# Designing a minibinder against a bacterial N-acetyltransferase domain

This site on a bacterial N-acetyltransferase domain-containing protein mixes exposed leucines with threonines, arginines and open backbone. A binder has to cover the greasy patches without stranding the polar groups beside them. All structures and binding outcomes here are computed, not measured.

Target: MLIRQARASDYPAILTLQRLNTPENLSGAQLQQGFIVSTMDEAQLASLNQDLGILVAEHDGQLAGFVCLSQTDTQPRPPVVDALVETLSSLTFNGRPLAEQRVFLYGPVCLATQWRGKGVLKQLFAAVKTHTHERFDLGALFIDQHNPHSLAAHVDGLGMHALSTFDCQGKRYWLLAFATNG

Starting binder, 63 residues: MTEEEKRISEELNEELVETTSKLLKLAKEGKYKPSNPEHQSLVDRYFKVAREFLKLNPEYYFE

A model of the two together, with the target as the first chain:
């Protein structure tokens, strides 16, 4: 398994993997639209990759997974990211307010089906920490409350900390964080 | 989950792996065309199998 920063040649595969894992497509939205709709495009991926970066896992030239990294002040932001950032301002970690720490955003993260449960997420996470530890103290992310498998993978599997919950647009989310020097 | 349901779930997962791998290869090679009927059939097959898989594994993570 090779872990590296994404290149522009990776963006079509990243978008395809995201589309295959989009909940709207899995719930039957495909029947109504006739095509898979991506929530991102290549220009957005290029912008993220030029800023904090996108990390990929690759095996024999094929995408196994990816994770996007972004700063908390990057605009425009989805409402759920605004809710996350607002919630962060009221939290502490190791006795220090998160508002006084250097925080970045972790996600989205996707694994190809054949690579789930094979330690790829753990390798991506180790690379995230190496990539960010000089500039940032903490990574933050949100997980939909209806996704307990992802919660378990990140808390039990990676040792991340569930700090709080928050609501946005009728959904509830777990707020997770991790130290970059862990 | 019963032993039969577990076996069916494994078979569905193998199909998800196969269809995912084919779609990712097409994308990487710049060959994926939304208007191509064979590519659309592969996408349709993936989602039909994924929905059946989720009936047996309702908490399975796809994000």

The binder presents two helices, a connecting loop and a tail. Each mutant is compared with the parent sequence, meaning the best design so far.

## Mutant 1

The tail takes glutamine in place of Tyr61 and phenylalanine in place of Glu63. Tyr61 lies against target Asn147, His149 and Ser150, while Glu63 only grazes the target. With these swaps, predicted affinity falls. No reliable pose emerges to explain why, and neither swap is kept.

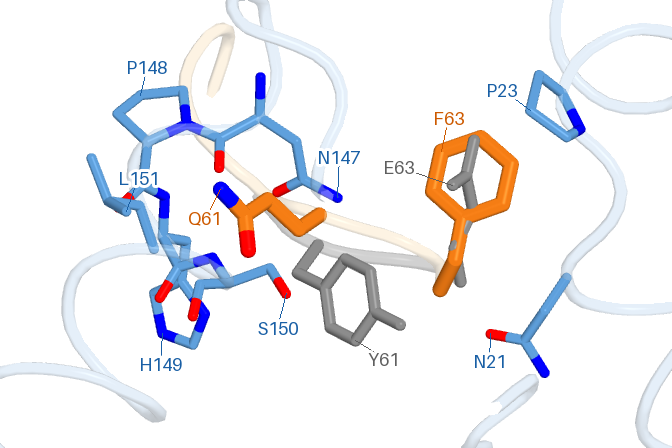
Gln61 and Phe63 are overlaid on the parent's pose near target Asn147, His149 and Ser150, with old side chains gray, new ones orange and target residues blue. Throughout, dashed lines are the polar contacts of just the one model drawn; the text counts only contacts that most of the models share.

## Mutant 2

This mutant has glutamate in place of Thr20 (first helix), tryptophan in place of His39 (second helix) and glutamine in place of Glu63. Thr20 and Glu63 skim the target, and His39 has no lasting contact. Benchmarked against the parent sequence, it ranks far higher for predicted binding.

Glu20 hydrogen-bonds to the side chain and backbone of target Thr113, Trp39 rests on target Thr16, and Gln63 stays peripheral. The longer side chains at 20 and 39 probably bridge gaps, though no swap is isolated. All three carry forward.

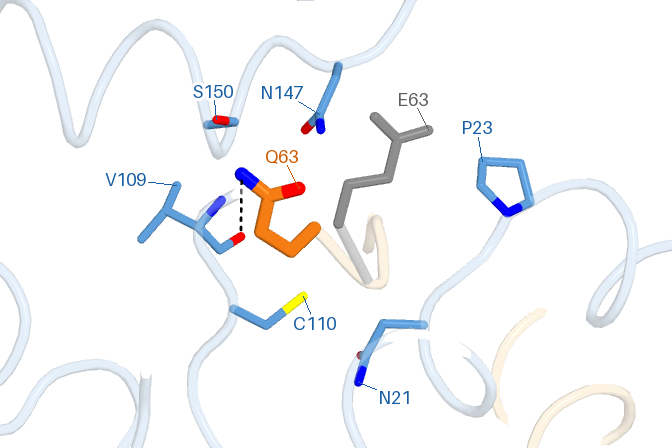
Glutamine in place of Glu63 is shown near target Val109, Cys110 and Asn147.

## Mutant 3

Next come tyrosine in place of Trp39, which rests on target Thr16, and tryptophan in place of Tyr60, which hydrogen-bonds to target Arg116. The pair leaves the binder's modelled hold tighter.

Tyr39 hydrogen-bonds to target Thr16 and Arg19 and packs against Ile36, while Trp60 lies against target Arg116. A hydroxyl-bearing ring plausibly suits the mixed patch at 39, and an indole offers arginine a broad face. Both swaps join the parent sequence.

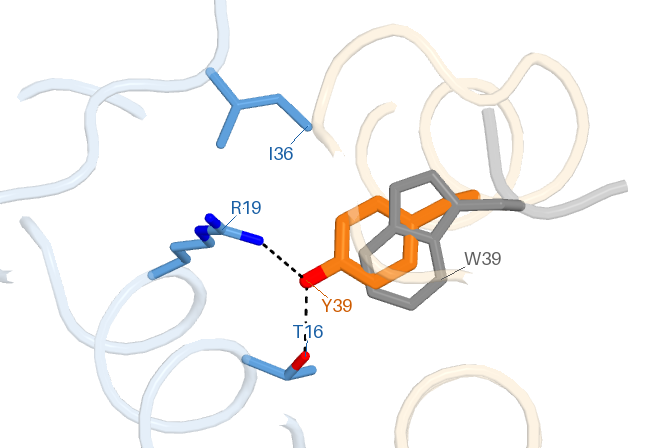
Tyrosine in place of Trp39 is shown with target Thr16, Arg19 and Ile36.

## Mutant 4

The swaps are alanine in place of Lys28, which bonds to the backbone of target Gly61, and histidine in place of Tyr39, the partner of target Thr16 and Arg19. Predicted affinity falls sharply. Ala28 only brushes the target and His39 finds no stable partner, so both are probably too short. The parent stays.

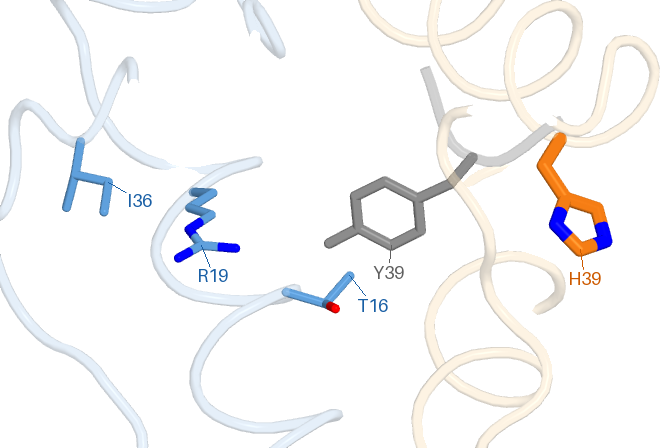
Histidine in place of Tyr39 is shown with target Thr16, Arg19 and Ile36.

## Mutant 5

This mutant carries lysine in place of Phe47, on the second helix, and aspartate in place of Gln63. Phe47 covers target Leu20, Asn25, Leu26 and Leu31, while Gln63 meets target Cys110 and Asn147. It ranks below the parent for predicted binding and is dropped.

Lys47 bonds to the backbone of target Arg19, and Asp63 touches target Val109. Uncovering the leucines is a likely cost.

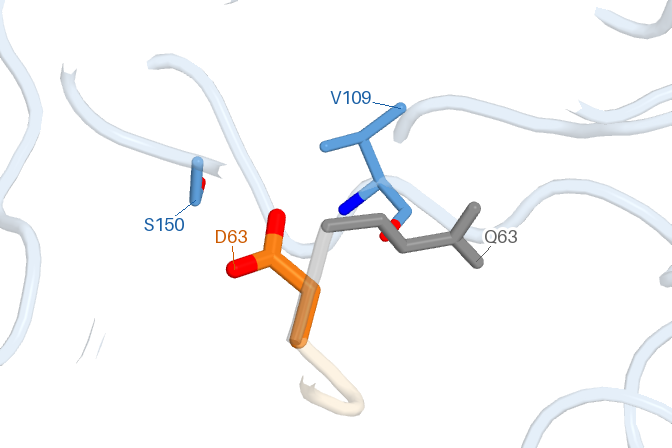
Aspartate in place of Gln63 is shown near target Val109 and Ser150, with the parent overlaid on the new pose.

## Mutant 6

Lysine in place of Phe47 and aspartate in place of Gln63 return, with tyrosine in place of Phe62, a tail residue that grazes target Pro23, Asn147 and Ser150. The modelled hold is looser than the parent's. Lys47 packs only against target Asn25, and Tyr62 and Asp63 hardly engage, so nothing appears to replace the lost leucine contacts. None is kept.

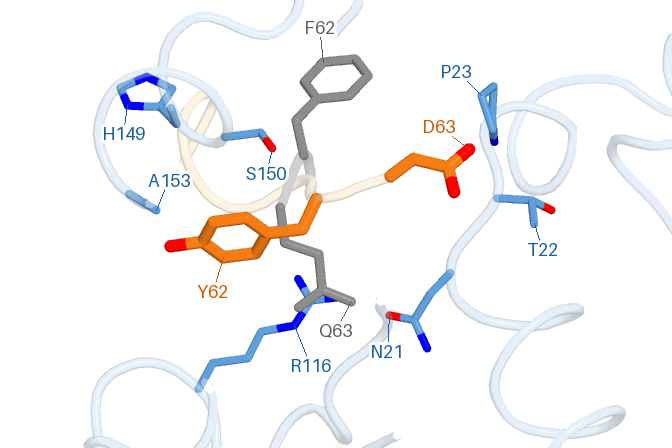
Tyr62 and Asp63, replacing Phe62 and Gln63, are shown near target Asn21, Arg116 and Ser150.

## Mutant 7

Here the binder has tryptophan in place of Tyr39, lysine in place of Phe47 and tryptophan in place of Tyr61. The old rings meet the target's Thr16 patch, its leucine cluster and its backbone from Leu20 to Thr22, respectively. Predicted affinity drops steeply.

Trp39 retains only packing on target Thr16, Lys47 turns to target Asn25, and Trp61 moves to target Leu26 and Arg116. Disturbing several anchors together may explain the size of the loss. The parent stands.

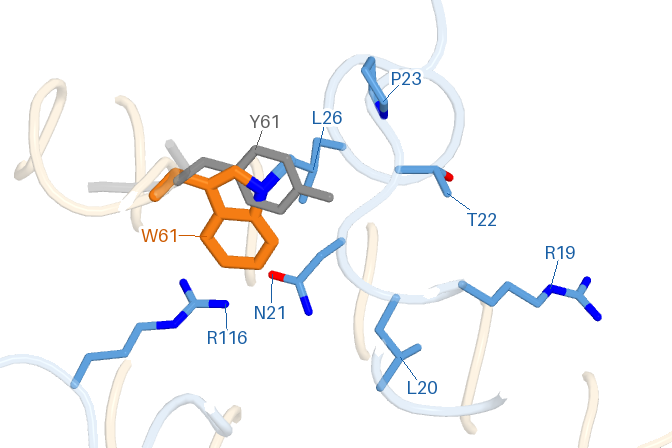
Tryptophan in place of Tyr61 is shown with target Leu20, Asn21, Leu26 and Arg116.

## Mutant 8

The swaps are tyrosine in place of Glu20, tryptophan in place of Tyr61 and aspartate in place of Gln63. Glu20 bonds to target Thr113 and Gln114, Tyr61 to the backbone around target Asn21, and Gln63 to target Asn147. Against the parent sequence, the mutant ranks lower for predicted binding.

The pose shifts, with Tyr20 among target Leu17, Leu20 and Leu63, Trp61 at target Glu24 and His149, and Asp63 at target Leu121. These contacts apparently fail to repay the lost hydrogen bonds, and the mutant is discarded.

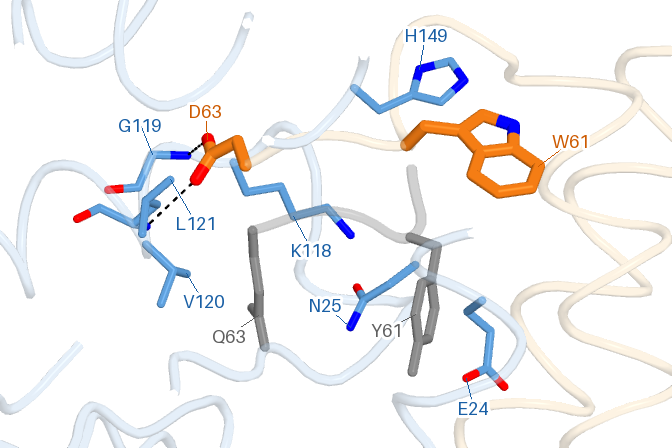
Trp61 and Asp63, replacing Tyr61 and Gln63, are shown near target Glu24, Leu121 and His149, with the parent overlaid on the new pose.

## Mutant 9

The first helix takes phenylalanine in place of Glu20 and tyrosine in place of Leu23, both of which touch target Leu20. This leaves the predicted hold much looser, with no dependable pose. The rings may crowd the site, and phenylalanine cannot copy glutamate's bonds to target Thr113. Neither is retained.

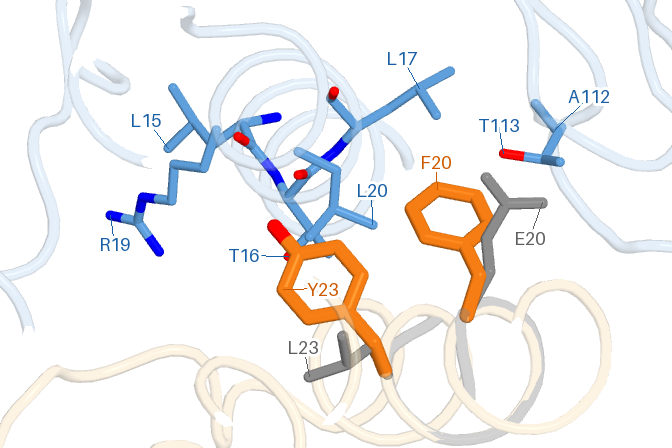
Phe20 and Tyr23, replacing Glu20 and Leu23, are overlaid on the parent's pose near target Leu20 and Thr113.

## Mutant 10

This mutant combines lysine in place of Phe47, threonine in place of Trp60 and aspartate in place of Phe62. Phe47 covers the target's leucines, Trp60 lies on target Arg116, and Phe62 is marginal. Predicted affinity falls.

In a shifted pose, Asp62 forms a salt bridge with target Arg116, but Lys47 and Thr60 are largely disengaged. An exposed ion pair seems poor compensation for the lost aromatic packing. The parent is unchanged.

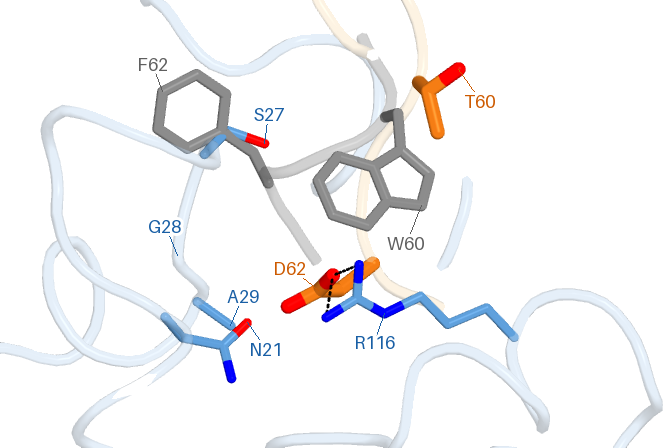
Thr60 and Asp62, replacing Trp60 and Phe62, are shown near target Asn21 and Arg116, with the parent overlaid on the new pose.

## Mutant 11

The connecting loop takes valine in place of Tyr32 and lysine in place of Pro34, and the tail takes tyrosine in place of Gln63. Tyr32 contacts target Pro12, Arg19 and Glu42, Pro34 target Arg19 and Ile36, and Gln63 target Cys110 and Asn147. The mutant ranks below the parent for predicted binding.

Val32 keeps only target Pro12, and Lys34 loses touch. These losses probably outweigh Tyr63's new packing around target Val109 and Leu111. Nothing carries forward.

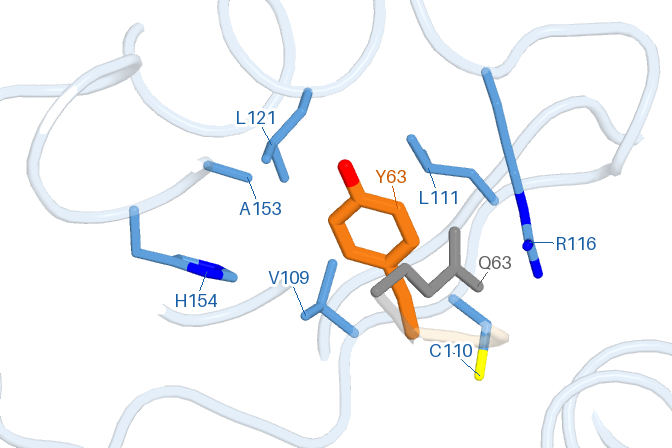
Tyrosine in place of Gln63 is shown with target Val109, Leu111, Arg116 and His154.

## Mutant 12

The swaps are glutamate in place of Ala27, glutamate in place of Arg51 and histidine in place of Tyr61. Ala27 sits against target Pro12 and Ala13, Arg51 bonds to the backbone of target Leu26, and Tyr61 to that around target Asn21. The modelled hold becomes far looser.

Glu27 gains a bond to target Thr16, but Glu51 disengages and His61 merely touches target Leu26. Glutamate cannot donate a hydrogen bond as arginine does, which may contribute. The parent stays.

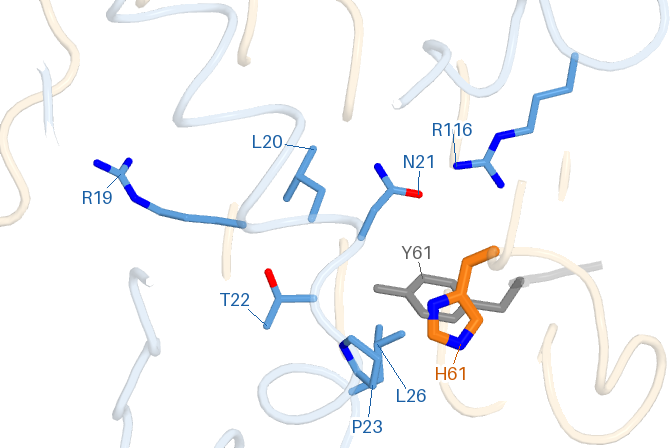
Histidine in place of Tyr61 is shown with target Leu20, Asn21, Thr22 and Leu26.

## Mutant 13

The helices take glutamate in place of Leu24, aspartate in place of Ala50 and glutamine in place of Leu54. Leu24 packs against target Ala13, Thr16 and Gln62, while the other two brush target Leu26. Predicted affinity plunges, and no credible pose remains. Putting charge against nonpolar surface is a plausible cause. All three are dropped.

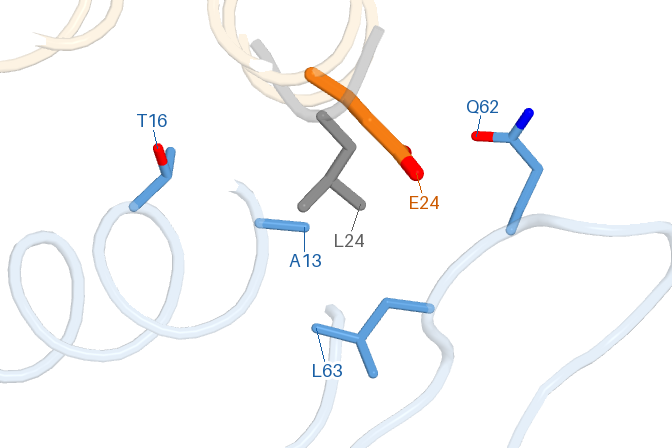
Glutamate in place of Leu24 is shown with target Ala13, Thr16 and Gln62.

## Mutant 14

This mutant has threonine in place of Glu20, phenylalanine in place of Tyr46 and lysine in place of Trp60. Glu20 and Tyr46 both bond to target Thr113, and Trp60 lies on target Arg116. It ranks far below the parent for predicted binding, without a trustworthy pose. Losing Thr113's partners and setting a positive charge near Arg116 could both matter. None is kept.

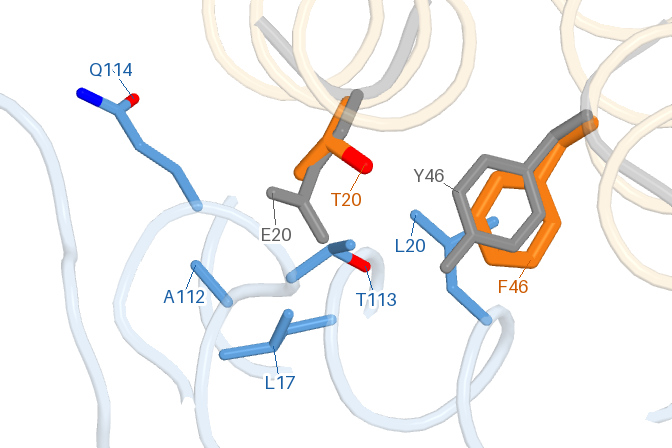
Thr20 and Phe46, replacing Glu20 and Tyr46, are overlaid on the parent's pose near target Leu20, Thr113 and Gln114.

## Mutant 15

Next are phenylalanine in place of Pro34, tyrosine in place of Asp44 and isoleucine in place of Tyr61. Pro34 meets target Arg19 and Ile36, Asp44 grazes target Leu31, and Tyr61 bonds around target Asn21. The predicted hold is about as it was.

Phe34 spreads over target Leu31, Gly34, Phe35 and Ile36, Tyr44 engages target Leu31, and Ile61 moves to target Arg116 and Asn147. The added packing may offset Tyr61's lost bonds. The parent is retained.

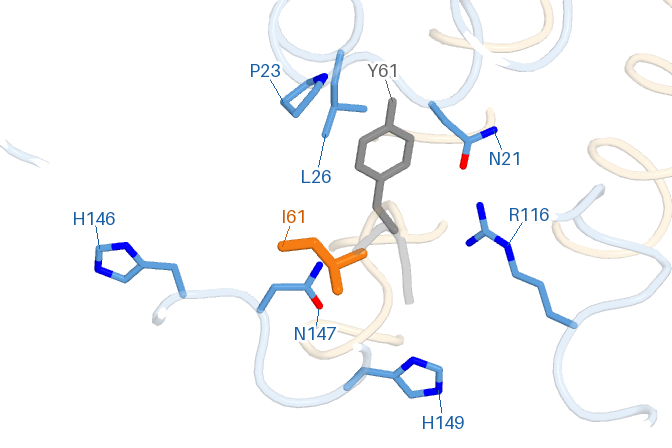
Isoleucine in place of Tyr61 is shown with target Asn21, Arg116 and Asn147.

## Mutant 16

The swaps are tyrosine in place of Leu23, methionine in place of Glu59 and alanine in place of Tyr61. Leu23 and Tyr61 both contact target Leu20, and Glu59 skims target His149. Predicted affinity falls sharply, and the pose is unresolved. Tyr23 also appears in mutant 9, which points to crowding without proving it. The mutant is set aside.

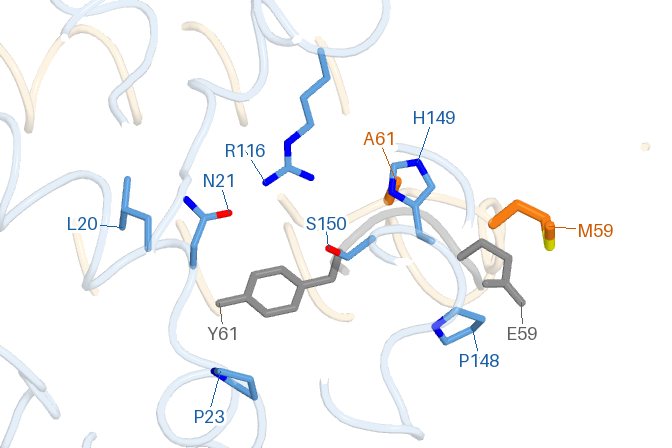
Met59 and Ala61, replacing Glu59 and Tyr61, are overlaid on the parent's pose near target Asn21, Arg116 and His149.

## Mutant 17

This mutant has tyrosine in place of Phe47, which covers the target's leucines, and glutamine in place of Glu59, which skims target His149. It ranks below the parent sequence for predicted binding and is not kept.

Tyr47 bonds to target Arg19, Leu20 and Asn25 but leaves Leu31, while Gln59 engages target His149. These contacts do not readily explain the decline, though burying a hydroxyl may be costly.

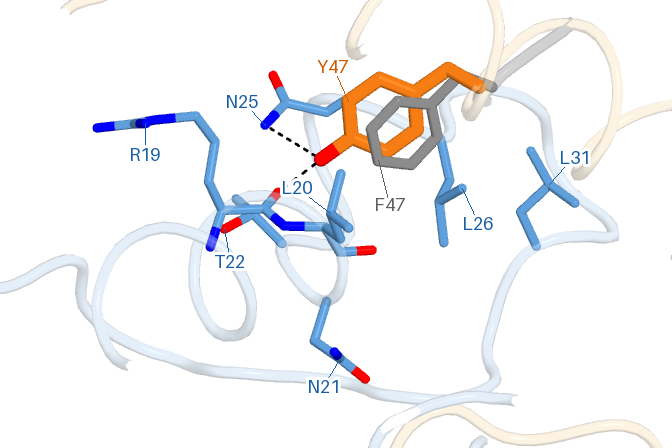
Tyrosine in place of Phe47 is shown with target Arg19, Leu20, Asn25, Leu26 and Leu31.

## What this target wants

The best design is mutant 3, which carries Glu20, Tyr39, Trp60 and Gln63. It has a confidently modelled interface and far better predicted binding than the start.

Final binder: MTEEEKRISEELNEELVETESKLLKLAKEGKYKPSNPEYQSLVDRYFKVAREFLKLNPEWYFQ

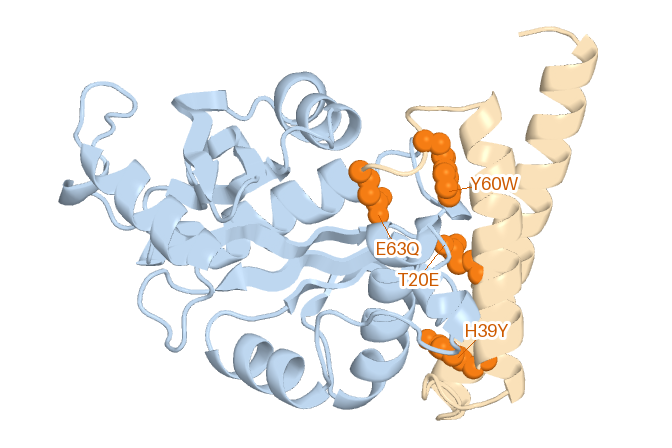
The final complex is shown with the target pale blue, the binder pale orange and the changed side chains as orange spheres.

The predictions favor nonpolar binder side chains over the target's greasy patches: Leu23 on Leu20, Leu24 on Ala13 and Thr16, and Phe47 across Leu20, Leu26 and Leu31. Around these, they favor side chains that reach polar partners: Glu20 and Tyr46 for target Thr113, Tyr39 for target Thr16 and Arg19, Tyr32 for target Glu42, and Lys28 and Arg51 for the target's backbone. In the tail, Trp60 suits target Arg116, while Tyr61 appears replaceable in at least one combination.

They disfavor charge at binder positions 24 and 47, rings at 20 and 23, and shorter side chains at 28, 32 and 39. Every mutant combines swaps, so these preferences remain inferences about individual positions.